Shaping a nanobody against a bacterial mRNA interferase

The target, a bacterial mRNA interferase: MTPAVQHGGLYVADLSPRRGTEPGKPRPVLIIQTDLLNAVGHPSTWVLPCTTRMTGESLLRVLLPRGAAGNAADCEVMIDQSRAIDNRRLKRRLGTVPPRLLAEVKEKLRRLGDI

The starting nanobody: QVQLVESGGGLVQPGGSLRLSCAASGFSSSDYSSLIMGWFRQAPGQGLEAVAAIIWSSGTAYYADSVKGRFTISRDNSKNTLYLQMNSLRAEDTAVYYCAAETLREFLSAGGSMYWGQGTLVTVSS

Predicted starting complex, target first:
Amino acid sequence: MTPAVQHGGLYVADLSPRRGTEPGKPRPVLIIQTDLLNAVGHPSTWVLPCTTRMTGESLLRVLLPRGAAGNAADCEVMIDQSRAIDNRRLKRRLGTVPPRLLAEVKEKLRRLGDI
Amino acid sequence: QVQLVESGGGLVQPGGSLRLSCAASGFSSSDYSSLIMGWFRQAPGQGLEAVAAIIWSSGTAYYADSVKGRFTISRDNSKNTLYLQMNSLRAEDTAVYYCAAETLREFLSAGGSMYWGQGTLVTVSS
């Protein structure tokens, strides 16, 4: 069952492309899509994946400390890896990214997109 | 300065119809390429519920399950006006209806929030 989609939420999602019979690998994603669309059941969702490969880079990454949004380990939100995914790829909700970190993510997205 | 003004609310019997309007002003011409507008409602003693949304540039519309098939969201680009046609109204549709709008720039800004109208009351009662 697909969980309710909320802006600023952290979810487990299957982002791997399908290859033959291989299942996708789940990983955390941050929902950046507006709740104007989420609340009316838009079938796909704009997300940013997270990685536990810690770079410490500050231009294209935002650190999400362990437990800040229900994540089991420190991870980095990858600003430059946004994608739209079918909502059926969203598996379960982990938590909500704190407002300060979410604002940082949005600012970096705005700068990256020259908006 | 952005303003949203709703109109068209009123008292109607179950099974009836109403059309709500939301006149928008103050958006720049570039805002319209990323503008999403929608309708929310709040019944007495209840939380805010999303009803419908429309992508301004394309006119593509999305609906809450509770109103699918009965309500139609639309817009008139030449009049900068959002509409909600409400058919087959039921007592549970009674609420204050609010127009809301968001642009990508405002959405991504620090402290960004939606623009809201003041609301228009719809009462469905026999």

The site includes two helical stretches of the target, one bearing Asp35, Leu36, Leu37, Ala39 and Val40, the other Ala103, Lys106, Leu109 and Arg110. A strand supplies Trp46, and loops add His7, Ile32, Gln33, Thr34, His42 and Ile115.

Each round makes one replacement in the parent, the best nanobody so far. Numbering runs sequentially along each chain, with no antibody scheme. All structures are computed, and every outcome comes from comparing predicted interfaces rather than from measurement.

1. Is Leu104 to Tyr, in the binder's CDR3, a help, a hindrance or neither for binding? Result: a large predicted hindrance. The leucine rests against the target's Trp46 and Ile115, while the tyrosine variant cannot be placed reliably on the target. A bulky ring with a polar tip may fit this greasy spot poorly. Leu104 stays.

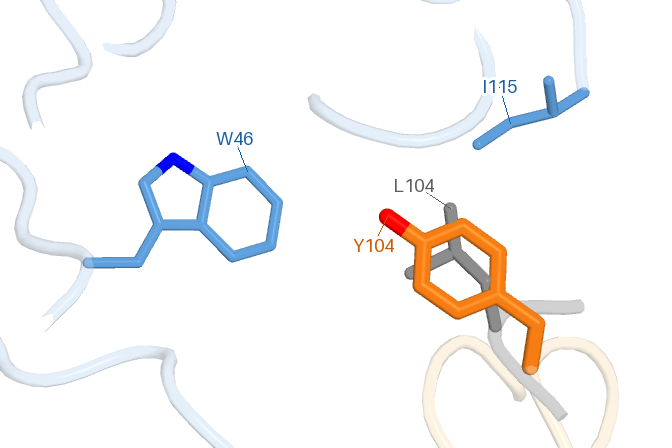
Leu104 to Tyr, with the old side chain in gray, the new one in orange, and target residues Trp46 and Ile115 in blue. Only one of the repeated predictions is pictured each time, with dashes for its possible hydrogen bonds; the discussion ignores those that don't recur across predictions.

2. Any binding penalty from Phe107 to Tyr, also in CDR3? Result: yes, a predicted penalty. The phenylalanine touches the target's His7, Ile32, Thr34 and Lys106, and its backbone hydrogen-bonds to Lys106. Tyrosine adds only a hydroxyl, yet no dependable model of the complex emerges, perhaps because the ring's tip has no room to spare. The parent stands.

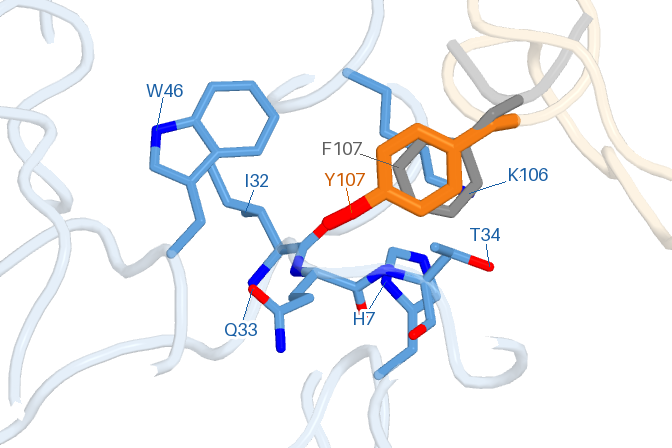
Phe107 to Tyr among the target's His7, Ile32, Thr34 and Lys106.

3. Does the CDR1 variant Ile36 to Ala hold the target more tightly? Result: seemingly not; its modelled grip loosens. The isoleucine lies against the target's Leu36 and Leu37. With alanine the nanobody's placement is uncertain, and a methyl group is probably too short to cover those leucines. The binder keeps Ile36.

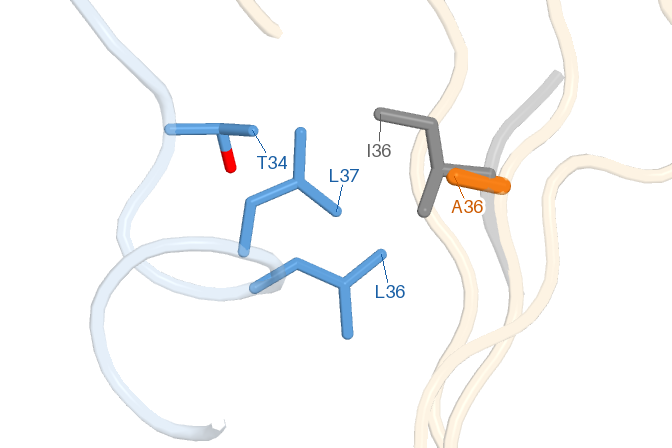
Ile36 to Ala beside the target's Thr34, Leu36 and Leu37.

4. What is Arg105 to Val, in CDR3, likely to do to binding? Result: it is predicted to diminish it. Arginine leans on the target's Ile115, and the valine variant settles into no trustworthy arrangement. The short, branched side chain may lack arginine's reach or its polar end. Arg105 remains.

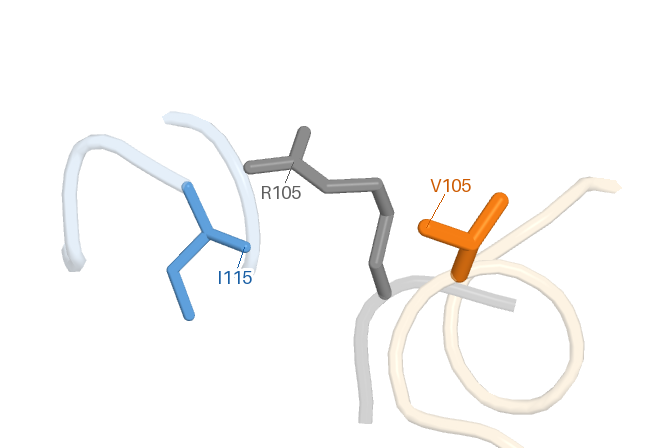
Arg105 to Val next to the target's Ile115.

5. What does Met114 to Ala, in CDR3, do to binding? Result: nothing notable; predicted binding holds steady. Methionine touches the target's Leu36, whereas alanine makes no lasting contact. Elsewhere, the binder's Ala53 meets the target's Val40. Either methionine contributes little or that new contact offsets its loss. The parent is unchanged.

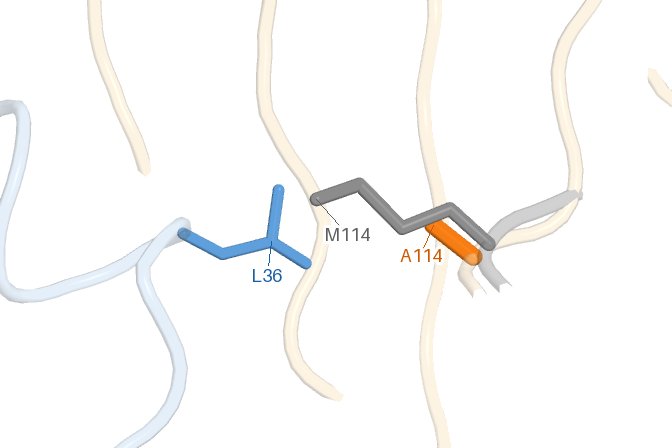
Met114 to Ala near the target's Leu36.

6. Is Leu104 to Arg likely to strengthen binding? Result: no, it is expected to weaken it. Leucine's fit against the target's Trp46 and Ile115 gives way to a complex too uncertain to read. Burying a charge beside these hydrophobic residues is plausibly costly, so leucine is retained.

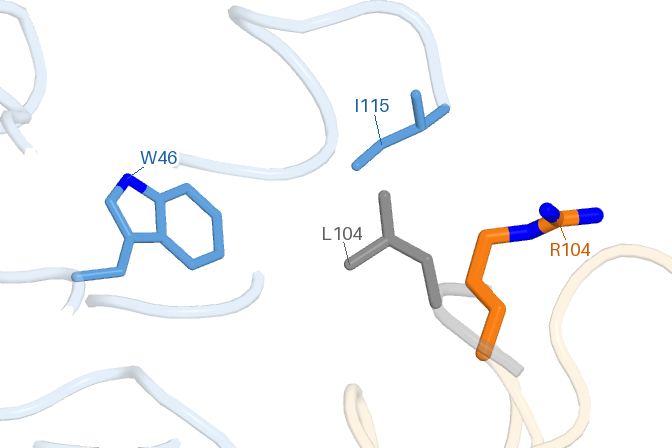
Leu104 to Arg with the target's Trp46 and Ile115.

7. What is the verdict on Tyr62 to Leu, in CDR2: help, hindrance or neither? Result: a predicted help. Tyrosine touches the target's Leu37, Val40, His42 and Pro43 and hydrogen-bonds to His42. Leucine keeps only the packing with Val40 and His42, and the binder's Ile55 loses touch with the target's Leu37. These losses do not explain the gain, though a smaller side chain may sit more comfortably. Leu62 joins the parent.

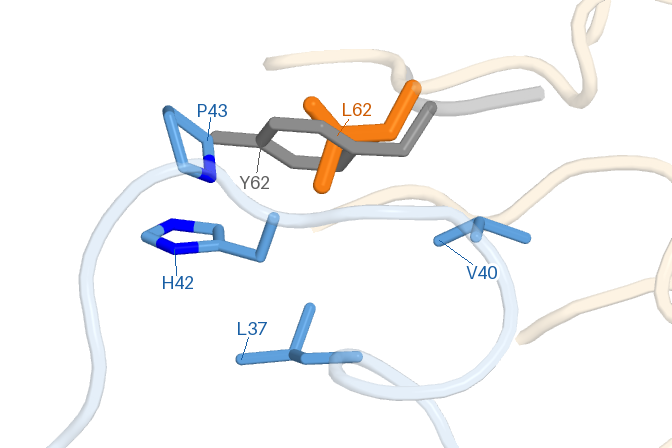
Tyr62 to Leu alongside the target's Leu37, Val40, His42 and Pro43.

8. Does Arg105 to Leu carry any binding penalty? Result: yes, a computed penalty. In this parent arginine only grazes the target's Ile115, and leucine sits more firmly against it. Meanwhile, the binder's Phe107 trades packing against the target's Lys106 for Gln33. That shift, or the loss of arginine's charge, may outweigh the closer contact. Arg105 stays.

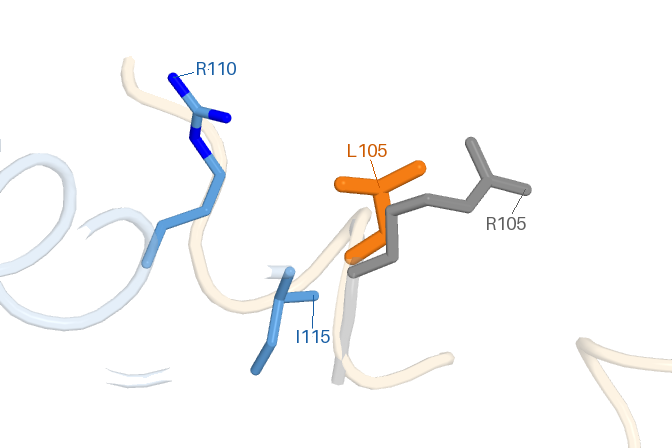
Arg105 to Leu near the target's Arg110 and Ile115.

9. Does the CDR3 variant Glu102 to Leu hold on more tightly? Result: apparently not; its predicted hold weakens. Glutamate hydrogen-bonds to the target's Thr34, while leucine can only rest against it. The binder's Ala53 picks up the target's Leu36, and its Phe107 stops packing against the target's Lys106. The threonine hydroxyl probably needs a polar partner, and Glu102 is kept.

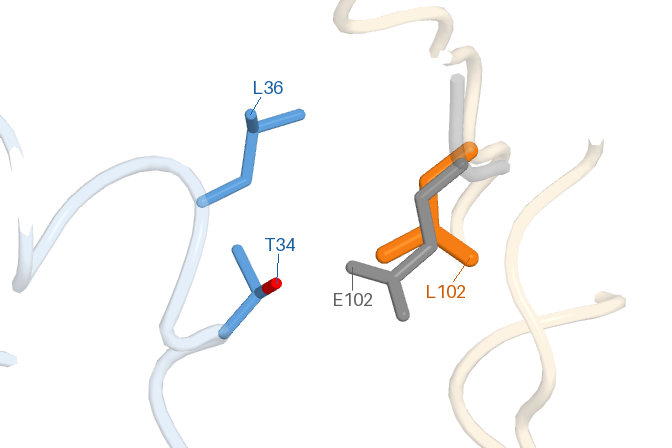
Glu102 to Leu beside the target's Thr34 and Leu36.

10. How is Leu104 to Gln likely to affect binding? Result: it is predicted to diminish it greatly. Leucine nestles against the target's Trp46 and Ile115, but glutamine, similar in size yet polar, yields no reliable complex. Together with tyrosine and arginine, this suggests that the spot needs a fully nonpolar side chain. Leu104 remains.

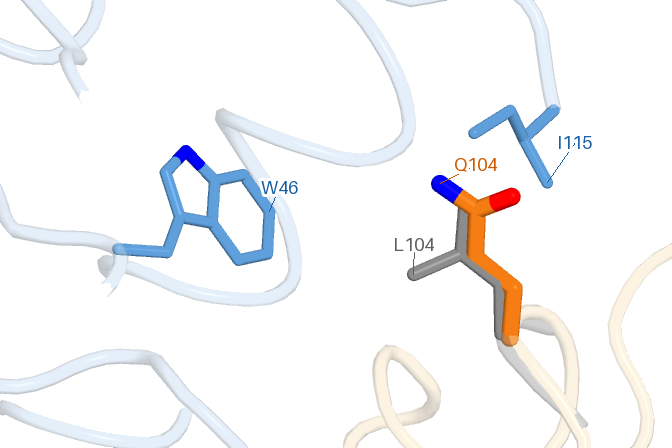
Leu104 to Gln with the target's Trp46 and Ile115.

11. What does Ala53 to Phe, in CDR2, do to binding? Result: it sharply weakens predicted binding. Alanine touches the target's Val40, and phenylalanine reaches Leu36 as well. The binder's Glu102 also meets that leucine, but framework residue Ala50 parts from the target's Ala39. The ring may act as a wedge between closely fitted surfaces. Ala53 stays.

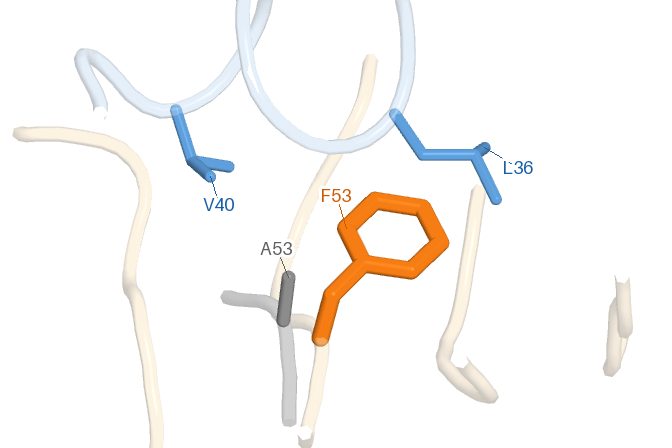
Ala53 to Phe next to the target's Leu36 and Val40.

12. Is Phe107 to His likely to strengthen binding? Result: yes, by a large predicted margin. Histidine keeps the packing with the target's His7 and Thr34 and the backbone hydrogen bond to Lys106. It gives up packing against Ile32 and Lys106 but hydrogen-bonds to the backbone of Ile32. The backbone of the binder's Leu108 also gains a hydrogen bond to the target's Arg110. A compact ring with its own nitrogens seems to satisfy this spot in a way tyrosine's protruding hydroxyl does not. His107 is carried forward.

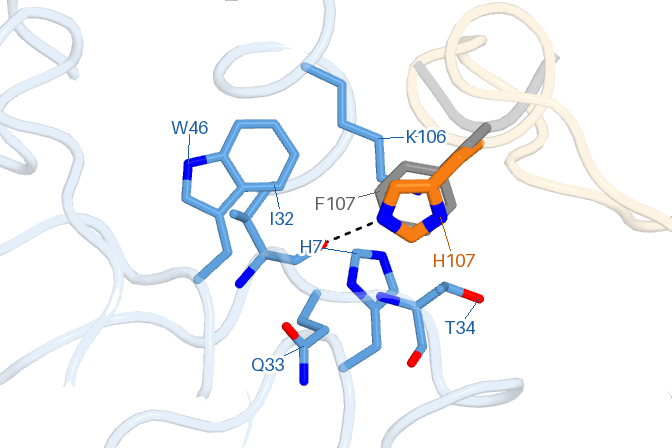
Phe107 to His among the target's His7, Ile32, Thr34 and Lys106.

13. Would Arg105 to Tyr be a help, a hindrance or neither? Result: a predicted hindrance. Both side chains lie against the target's Ile115, so the contacts do not account for the drop. Since valine and leucine also fall short, arginine's charge or flexibility may matter. The parent keeps it.

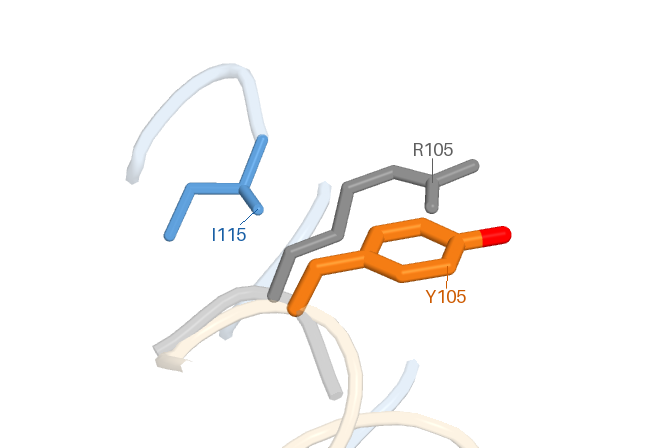
Arg105 to Tyr beside the target's Ile115.

14. Any binding penalty from Ser34 to Thr, in the binder's CDR1? Result: none predicted, and no bonus either. Neither residue makes consistent contact with the target, so the added methyl group presumably has nothing to engage. Serine stays.

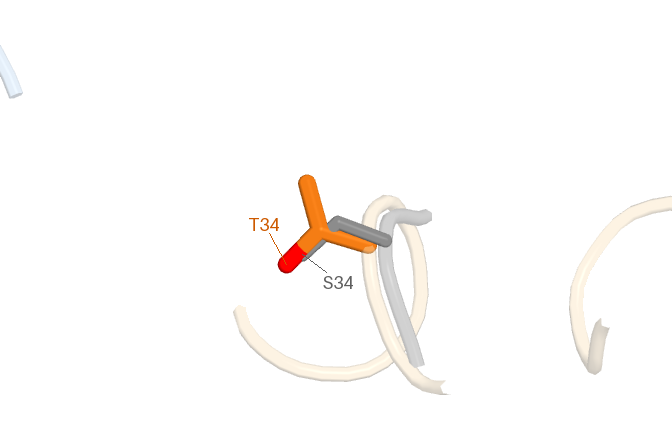
Ser34 to Thr, with no target residue close enough to draw.

15. Does the Met114 to Phe variant grip the target more tightly? Result: seemingly yes, as modelled. Methionine touches only the target's Leu36, while phenylalanine covers Asp35 too. Given that alanine makes little difference here, the gain may come from a broad, rigid ring reaching surface that methionine leaves unused. Phe114 enters the parent.

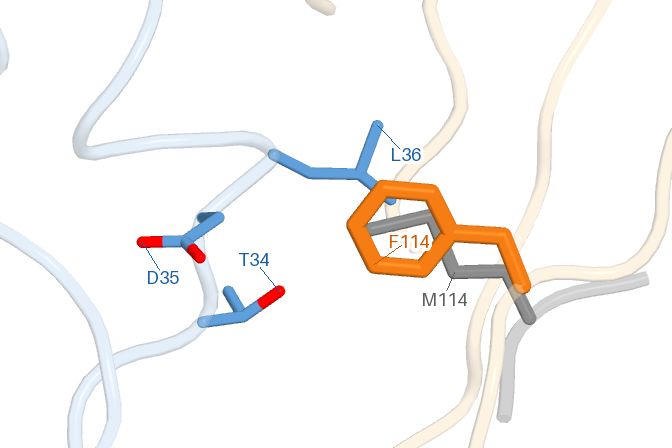
Met114 to Phe with the target's Thr34, Asp35 and Leu36.

16. With Phe114 in place, what is Ser34 to Thr likely to do to binding? Result: likely nothing, according to the prediction. Serine and threonine again find no steady partner on the target, and the parent stands.

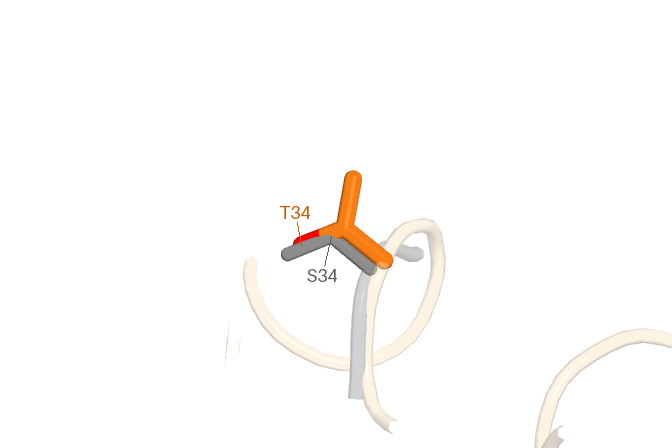
Ser34 to Thr in the Phe114 parent, with no target residue near enough to show.

The best design combines Tyr62 to Leu, Phe107 to His and Met114 to Phe. It ranks far above the start, and its interface is predicted with confidence.

Its sequence: QVQLVESGGGLVQPGGSLRLSCAASGFSSSDYSSLIMGWFRQAPGQGLEAVAAIIWSSGTALYADSVKGRFTISRDNSKNTLYLQMNSLRAEDTAVYYCAAETLREHLSAGGSFYWGQGTLVTVSS

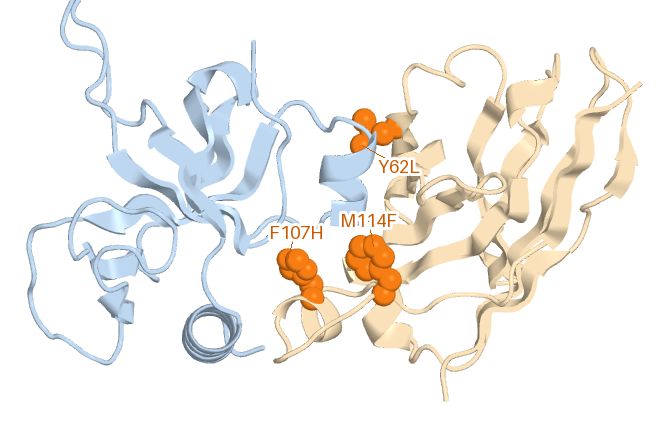
The final complex, with the target in pale blue, the binder in pale orange, and the binder's Leu62, His107 and Phe114 side chains as orange spheres.

What does this target want from a binder? The predictions favor hydrophobic cover along its Asp35 to His42 stretch. The binder's Ile36 lies over the target's Leu36 and Leu37, framework Phe40 also meets Leu36, and an aromatic ring at binder position 114 spans Asp35 and Leu36. Further along, the binder's Ala50 meets Ala39, and leucine at position 62 suits Val40 and His42 better than tyrosine does.

In CDR3, the predictions favor a nonpolar leucine at 104 against the target's Trp46 and Ile115, flanked by well-placed hydrogen bonds. The binder's Glu102 pairs with the target's Thr34, its compact His107 with the backbone of Ile32, and its backbone at 107 and 108 with Lys106 and Arg110. Arginine is the best residue tried at 105, despite its marginal contact.

On the binder, the predictions argue against polar or charged groups at 104, tyrosine at 107, a bulky ring at 53, trimming Ile36 to alanine, and swapping Glu102 or Arg105 for a greasier side chain.